The target is a flagellar biosynthesis/type III secretory pathway protein from Lachnospiraceae, possibly a single domain of it. Its binding site is largely helical, a stretch of aliphatic and aromatic side chains bordered by charged ones.

Target sequence: MAAQREQLQNEYQRKQETLQDEFREKQKNMEKDLVDVILEVFNKVFHIQFDNKKHILMYLIDDAILNIEGDKKFRIKVANSNVMFLENHKEEILERVGAGIEIEIVADSSMDGNSCVIETDSGVFDCSLGVQLENLIKDIKSLCL

Starting binder, a 63-residue minibinder: SRDERKVDIALEKMDEFKALVREVRRLRREGKIPPEDLRAYFVDQLRSINDRMLAELAEVAAQ

The predicted pose of the binder on its target:
């Protein structure tokens, strides 16, 4: 009598746990699908060839400087083709990020026109659009999955 | 141009996603919100930002 009742209660417990596990797994799959869609949208927009690489480059530099806390001196490494553009727009960057910031723009022949690396006393930061998107997706996954 | 507008939208939404990640990480560190509630909030906000991005991109394509 007591053993049969305990067996039935254990069966109900296992079924409840199974349903909870199945619901949780389905929820995770839906969240993964959402993250995949977000990435696909960004890839589609950014893989449309843009003549406006300069606009993207300015965004990447501004974002990086504003998010690298505590540093005042930034050495911005870009492809040779972007050096003159950035030198001509340095004042615009300083206006947005703050007058206490020091910026040095340096050519790096190993980089393509969509690449940007920023060196500071704190470290070396790859600010390329692809890397920033990858890092964002990893961060999102770490909070969902 | 239309392509420039699409890029501007995507960059703006990328900033919104980054800001959301920072906010949720801060709230997690503070520990005042149950983890399941915080996760649900995060997923709801991700969906909201993505829906607005798609709507804004679709609006540009229709022009």
């Amino acid at each position: 009598m007591a053993a049969q009742r305990e067996q039935l209660q254990n069966e109900y417990q296992r079924k409840q746990e199974t349903l909870q596990d199945e619901f949780r797994e389905k929820q995770k799959n839906m969240e993964k699908d959402l993250v995949d869609v977000i990435l696909e949208v960004f890839n589609k927009v950014f893989h449309i060839q843009f003549d406006n690489k300069k606009h993207i480059l300015m965004y990447l530099i501004d974002d990086a400087i504003l998010n690298i806390e505590g540093d005042k001196k930034f050495r911005i490494k870009v492809a040779n083709s972007n050096v003159m553009f950035l030198e001509n727009h340095k004042e615009e960057i300083l206006e947005r990020v703050g007058a206490g910031i020091e910026i040095e723009i340096v050519a790096d022949s190993s980089m393509d026109g969509n690449s940007c690396v920023i060196e500071t006393d704190s470290g070396v930061f790859d600010c390329s659009l692809g890397v920033q998107l990858e890092n964002l997706i990893k961060d999102i996954k770490s909070l969902c999955l | 141009s239309r392509d420039e507008r699409k890029v501007d939208i995507a960059l703006e939404k990328m900033d919104e996603f980054k800001a959301l990640v920072r906010e949720v990480r801060r709230l997690r560190r503070e520990g005042k919100i149950p983890p399941e509630d915080l996760r649900a909030y995060f997923v709801d906000q991700l969906r909201s930002i993505n829906d607005r991005m798609l709507a804004e991109l679709a609006e540009v394509a229709a022009q």

Every structure here is a model, and every gain, loss or lack of change is a computed estimate, not a measurement.

The binder laid two helices on the site. Helix 1 covered target F42, F46, Y59 and L143 and formed salt bridges to target D63 and D139. Helix 2 ran along target L34, I38, V41 and I140, with a salt bridge to target E31. Each round made substitutions in the incumbent, the best binder up to that point.

## Round 1: K6M and R47A

Binder K6, in helix 1, grazed target V45, while R47, in helix 2, rested on target L34. Replacing both was predicted to be tolerated, and the incumbent stayed. M6 only brushed target V45 and I48, and A47 kept a faint touch on L34, suggesting that neither positive charge mattered much here.

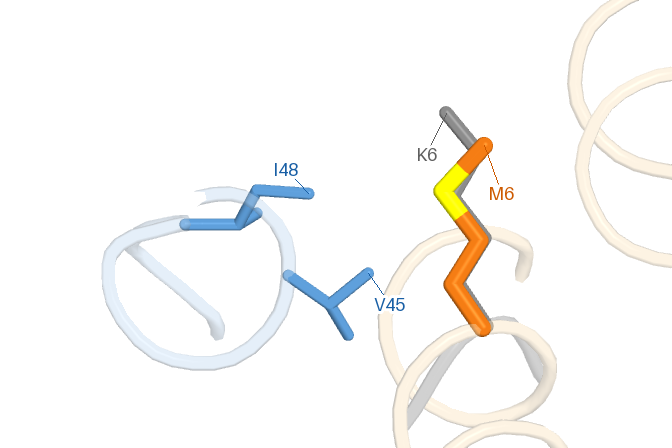
K6M near target V45 and I48, with the old side chain gray, the new one orange and target residues blue, as in all close-ups. In every panel, a dashed line is a polar contact in that particular model; the text follows the consensus of the predictions, so the two can differ.

## Round 2: K18E and R47M

Binder K18 formed a salt bridge with target D63 and a hydrogen bond to Q132, and R47 lay against target L34. The pair was predicted to be severely damaging, leaving no reliable binding pose. Since R47 had just proved replaceable, suspicion falls on E18, which would face an aspartate with a like charge.

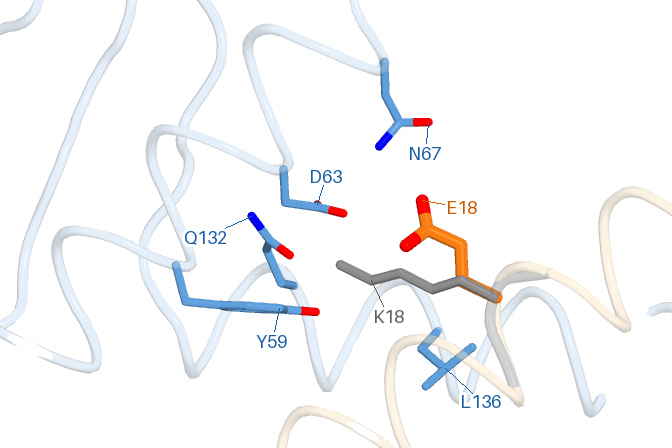
K18E overlaid on the incumbent's pose, with target Y59, D63 and Q132.

## Round 3: V7L, D15N and N50M

Binder V7 touched target F50 and I56, D15 hydrogen-bonded to target Y59 near the acidic D63, and N50 met target I38. These substitutions were predicted to be tolerated but were not kept. L7 added target F46, N15 preserved the hydrogen bond without the charge, and M50 added target L34 and V37 as binder R47 lost L34. More contact did not bring a better design.

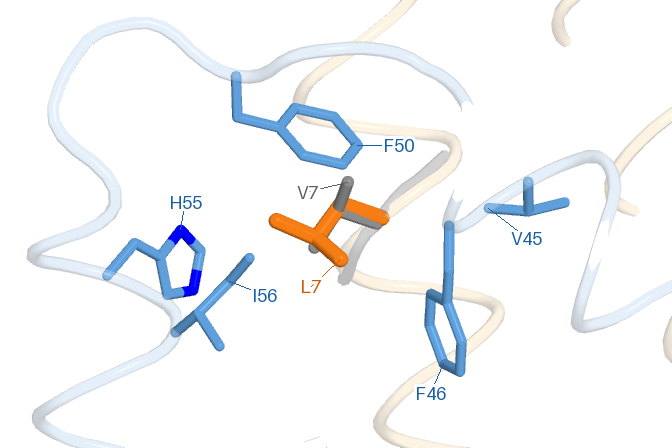
V7L with target F46, F50 and I56.

## Round 4: K6M and M14Y

Binder K6 skimmed target V45, and M14, midway along helix 1, sat among target F42, L129, Q132 and L133. The combination was predicted to be neutral, leaving the incumbent in place. Y14 reached target L136 and hydrogen-bonded to Q132, but binder K18 lost its own bond to Q132, so the effects may have cancelled.

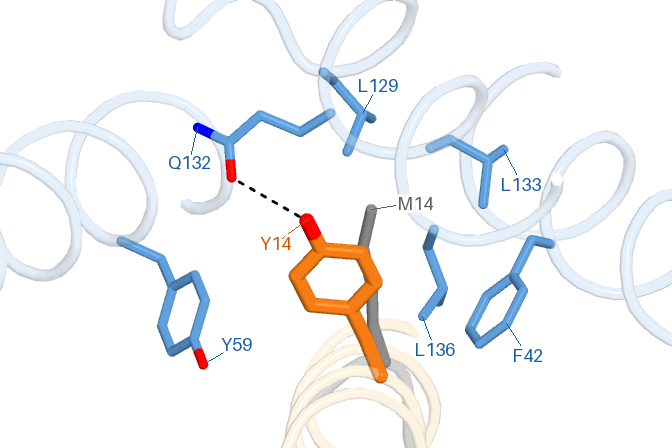
M14Y among target F42, Q132, L133 and L136.

## Round 5: L11Y, R39Y and L54H

Binder L11 contacted target F46 and Y59, and L54 covered target V41. Binder R39 paired with target E31 and hydrogen-bonded to the backbone of C144. Changing all three was predicted to be highly damaging, and no dependable complex emerged. The lost salt bridge, crowding at 11 or a polar ring at 54 could each be responsible.

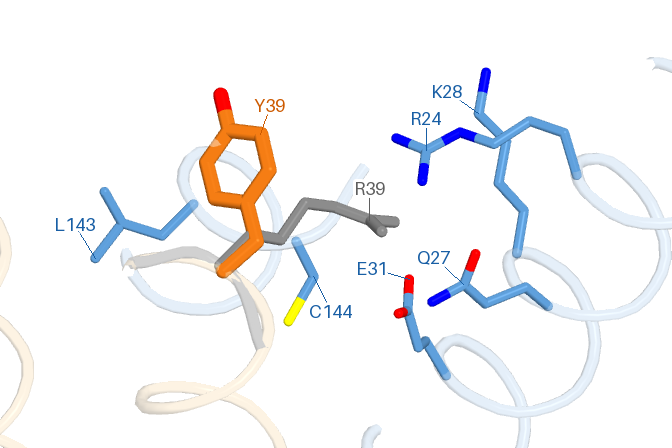
R39Y superimposed on the incumbent's pose, near target E31 and C144.

## Round 6: M14Y and E36D

Binder M14 lay against target F42, L129, Q132 and L133, whereas E36 made no lasting contact. This variant was predicted to be tolerated, without displacing the incumbent. Y14 bonded to both the side chain and backbone of target Q132, again at the expense of binder K18's bond. D36 stayed clear of the target.

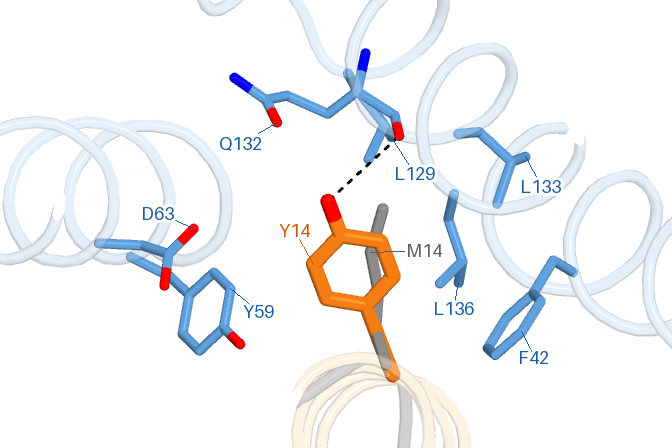
M14Y with target F42, Y59, Q132 and L136.

## Round 7: R39I and L46W

Binder R39 held target E31 and C144, and L46 fitted against target I38 and I140. The prediction was heavily damaging, with no credible pose. Isoleucine cannot form a salt bridge and tryptophan may be too bulky for the leucine's place, but their effects cannot be separated.

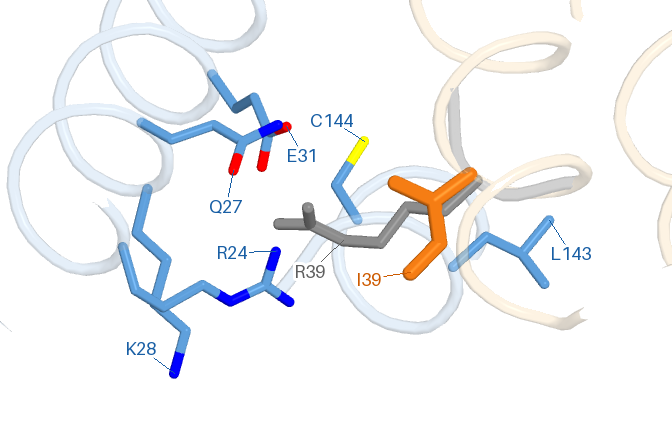
R39I placed on the incumbent's pose, near target E31 and C144.

## Round 8: M14Y and K32R

The substitution at binder M14, beside target F42 and Q132, now came with one at K32, a loop residue without steady target contact. Together they were predicted to be neutral and were set aside. Y14 once more took over the hydrogen bond to target Q132 from binder K18, and R32 found no partner.

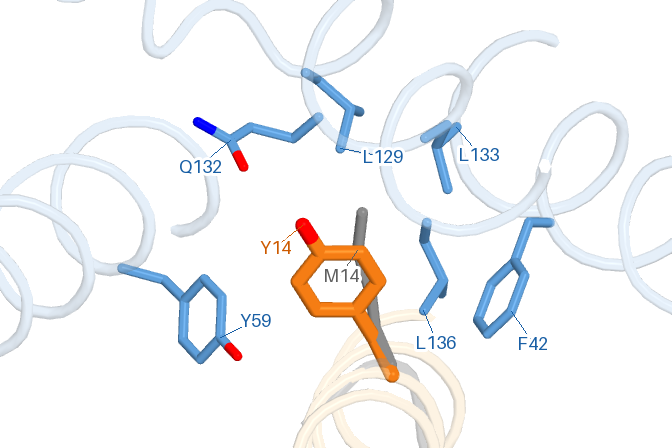
M14Y beside target F42, Y59, Q132 and L136.

## Round 9: E4I and F42L

Binder E4, near the start of helix 1, just reached target N52. Binder F42, in helix 2, covered target I140, L143 and C144. The pair was predicted to be advantageous and became the incumbent. I4 settled on target H55, as did binder V7. L42 gave up target I140, which binder F17 picked up. Nonpolar packing on the histidine may explain the gain, though neither substitution was tried alone.

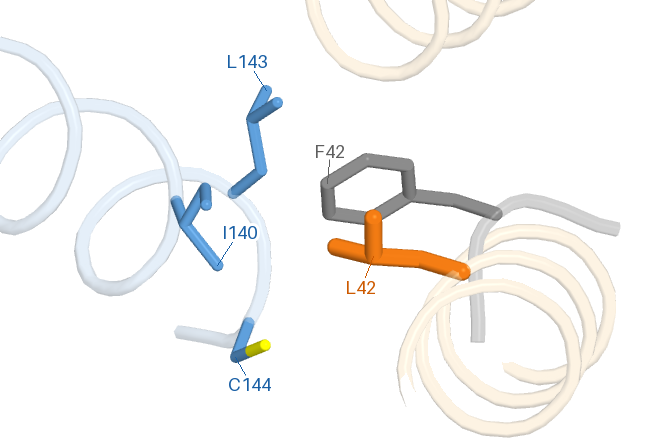
F42L with target I140, L143 and C144.

## Round 10: L46A and N50G

Binder L46 now contacted target V35, I38 and I140, and N50 also leaned on I38. Shrinking both was predicted to be severely damaging, and the model could not place the binder with confidence. The substitutions probably stripped hydrophobic cover from the site, and glycine may also have weakened helix 2.

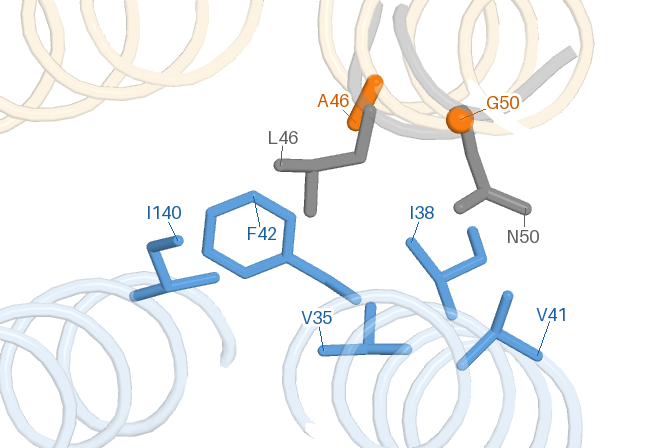
L46A and N50G overlaid on the incumbent's pose, with target V35, I38 and I140.

## Round 11: M14Y and K32R

In this incumbent, binder M14 touched target F42, F46, Y59, Q132, L133 and L136, while K32 still had no steady partner. The substitutions were predicted to be advantageous and were carried forward.

Y14 lay among target F46, F50, Y59, L133 and L136, with no hydrogen bond to Q132, and R32 remained free. Binder A10, L11 and F17 gained target Q49, F50 and F46, respectively, while V7 and D8 left target H55. The same pair had been neutral in round 8, so its value depended on the background, perhaps because helix 1 could now seat the ring among the target's aromatics.

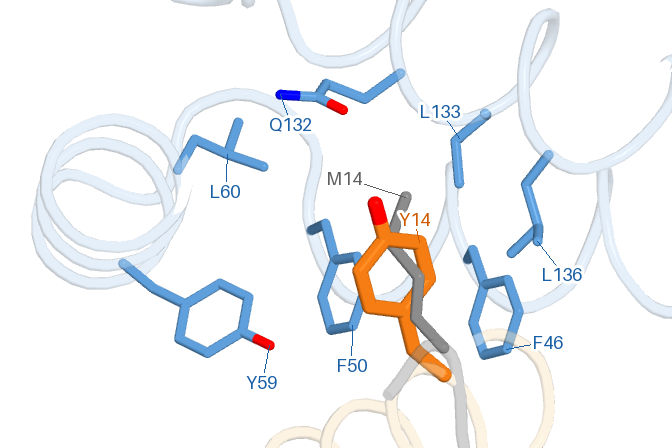
M14Y among target F46, F50, Y59, L133 and L136.

## Round 12: L42F, D44A and R47A

In helix 2, binder L42 touched target L143 and C144, D44 had no steady contact, and R47 grazed target L34 and I38. This set was predicted to be advantageous, giving a new incumbent. The restored phenylalanine regained target I140, although binder V21 and L46 lost some packing. A44 made no contact and A47 very little. Fuller cover from the ring and alanine's preference for helices are both plausible contributors.

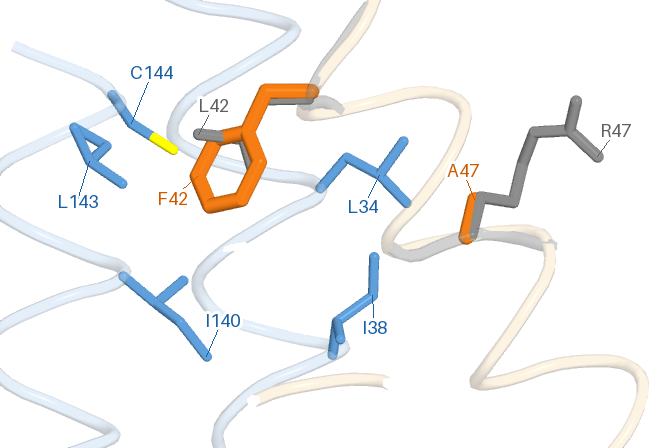
L42F and R47A with target L34, I38, I140, L143 and C144.

## Round 13: A10P and R25K

Binder A10 nestled against target F46, Q49 and F50, and R25 lay on target L143 while forming a salt bridge with D139. The substitutions were predicted to be strongly damaging. K25 kept the bridge and P10 kept the alanine's neighbours, but binder Y14 lost target F50 and F17 lost target F46. Proline, which lacks a backbone NH, may have distorted helix 1.

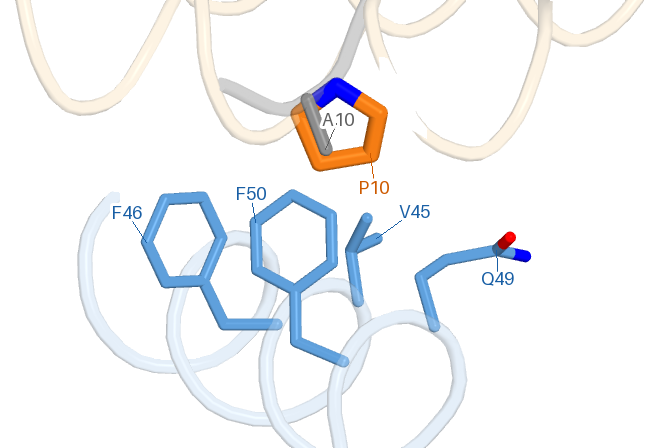
A10P against target V45, F46, Q49 and F50.

## Round 14: R25Y and V43F

Binder R25 engaged target D139 and L143, and V43 sat against target E31, L34 and V35. Putting aromatics at both positions was predicted to be very damaging, with no trustworthy pose. Tyrosine would forfeit the salt bridge, and phenylalanine may not fit in the valine's space.

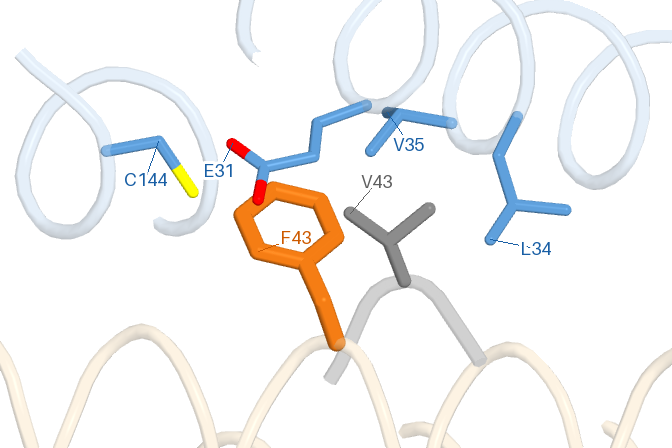
V43F with target E31, L34, V35 and C144.

## Round 15: D15L and R39S

Binder D15 hydrogen-bonded to target Y59, while R39 paired with target E31 and lay along K28 and C144. The result was predicted to be severely damaging. L15 still touched Y59 but could not hydrogen-bond to it, and binder Y14 lost that ring. S39 hardly reached E31. Losing a polar anchor on each helix probably cost more than the leucine's packing returned.

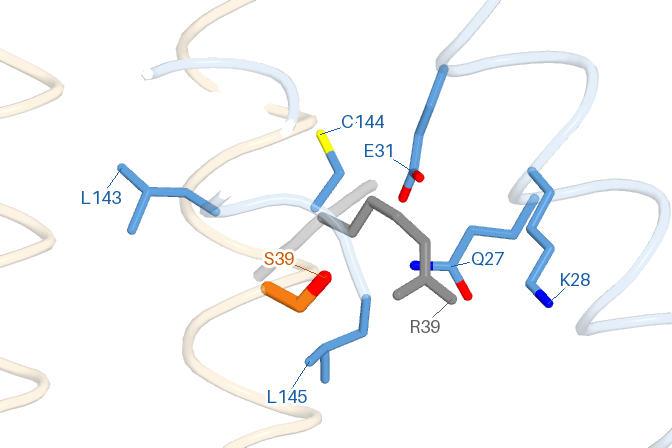
R39S near target Q27, K28, E31 and C144.

## Round 16: Y14M, A44S and N50L

Binder Y14 contacted target F42, F46, F50, Y59, L133 and L136, A44 was off the interface, and N50 touched target I38. This trio was predicted to be highly damaging. M14 missed target F50 and L136, and binder A10 slipped off target Q49 and F50. L50 added target V37, and S44 touched nothing. The pattern fits a role for tyrosine in seating helix 1, without isolating it.

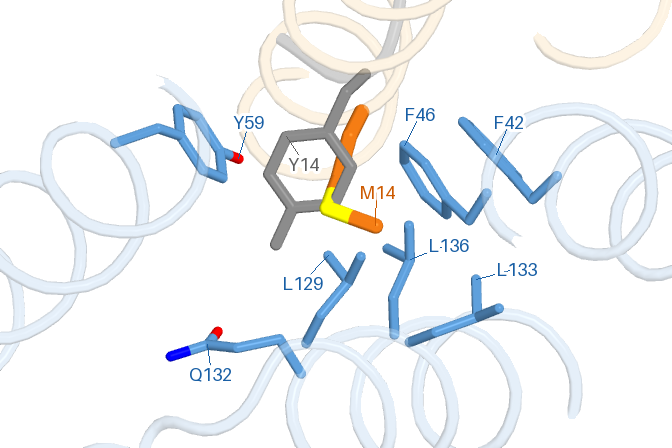
Y14M among target F42, F46, Y59, L133 and L136.

## Round 17: K6I and A47R

Binder K6 brushed target Q49, and A47 lightly touched target L34 and I38. The pair was predicted to be strongly damaging. R47 returned to L34 and I6 grazed target V45, while binder V7 lost target K53 and A10 lost target Q49 and F50. Arginine at 47 had served in earlier incumbents, so a shift of helix 1 may matter more, though the contacts do not readily explain so large a drop.

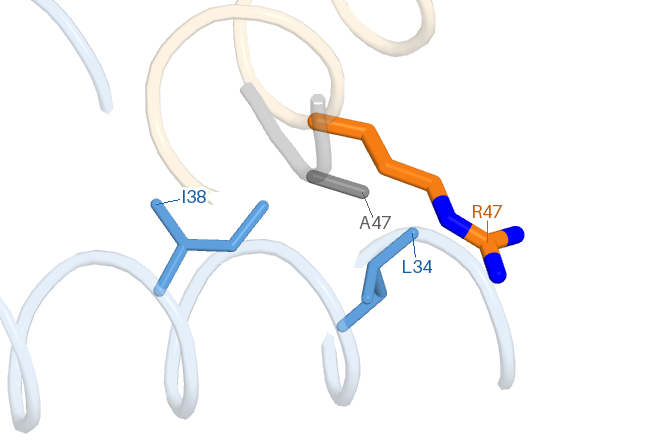
A47R beside target L34 and I38.

## Round 18: K6I and K13E

Binder K6 and K13 made only glancing contact with target Q49 and F46, respectively. Exchanging them was predicted to be heavily damaging. I6 packed against Q49 and E13 against target F42. Binder V7 and A10 again lost target K53 and Q49, and Y14 traded target F50 for a hydrogen bond to Q132. Both variants with I6 thus seemed to reseat helix 1, although each carried another substitution.

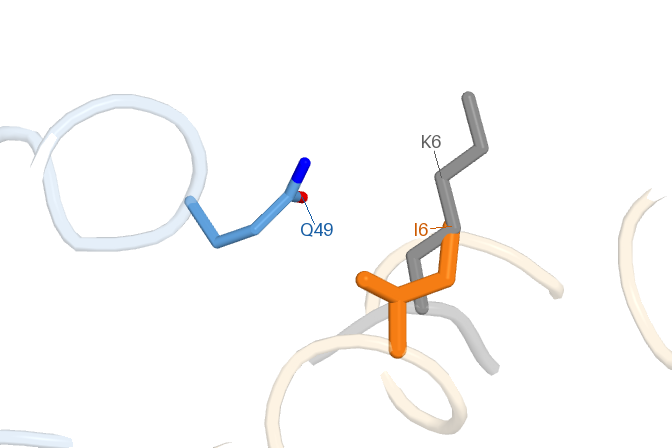
K6I next to target Q49.

## Round 19: R28P and E36R

Binder R28, late in helix 1, skimmed target S142 and L143, and E36 just reached target R24. These substitutions were predicted to be severely damaging, and no convincing pose remained. Proline could have disrupted the helix, and R36 would bring a positive charge toward the target's arginine.

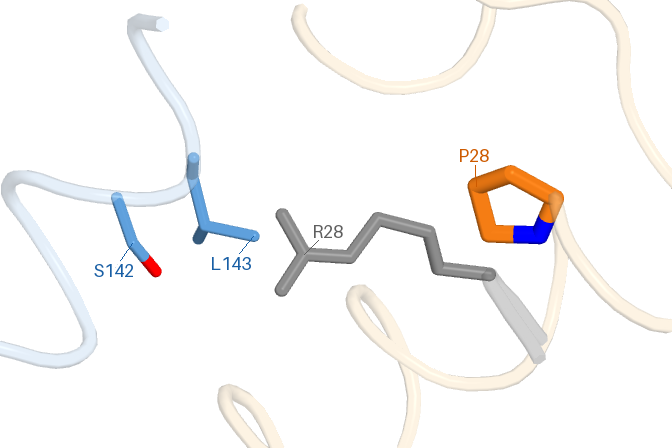
R28P near target S142 and L143.

## The best design and what the target wants

The round 12 incumbent was the best overall, with a confidently modelled interface and a large predicted advantage over the start. It carried E4I, M14Y, K32R, D44A and R47A, with binder F42 restored.

Final binder: SRDIRKVDIALEKYDEFKALVREVRRLRREGRIPPEDLRAYFVAQLASINDRMLAELAEVAAQ

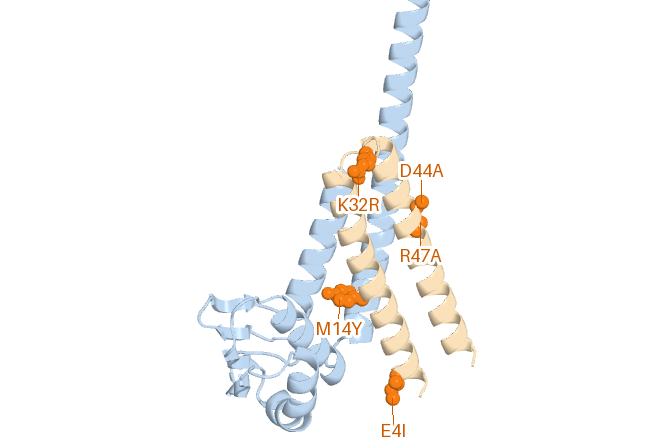
The final complex, with the target pale blue, the binder pale orange and side chains that differ from the start as orange spheres.

The predictions favor a hydrophobic helix 1 face against target F42, F46, F50 and Y59, with a small alanine at binder position 10, leucine at 11 and aromatics at 14 and 17. Tyrosine at 14 helped only in a background where it packed among the target's rings. On helix 2, they favor binder F42 over target I140, L143 and C144, moderately sized aliphatic residues at 43, 46 and 54, and room for alanine at 44 and 47.

Around this core, the models favor keeping binder K18, R25 and R39 opposite target D63, D139 and E31, and a hydrogen-bonding residue at 15 for target Y59. They argue against removing or reversing those positive charges, putting proline or glycine in the helices, sharply resizing binder 43 or 46, and placing isoleucine at 6. Because the substitutions always came in groups, these preferences are inferences about combinations more than verdicts on single residues.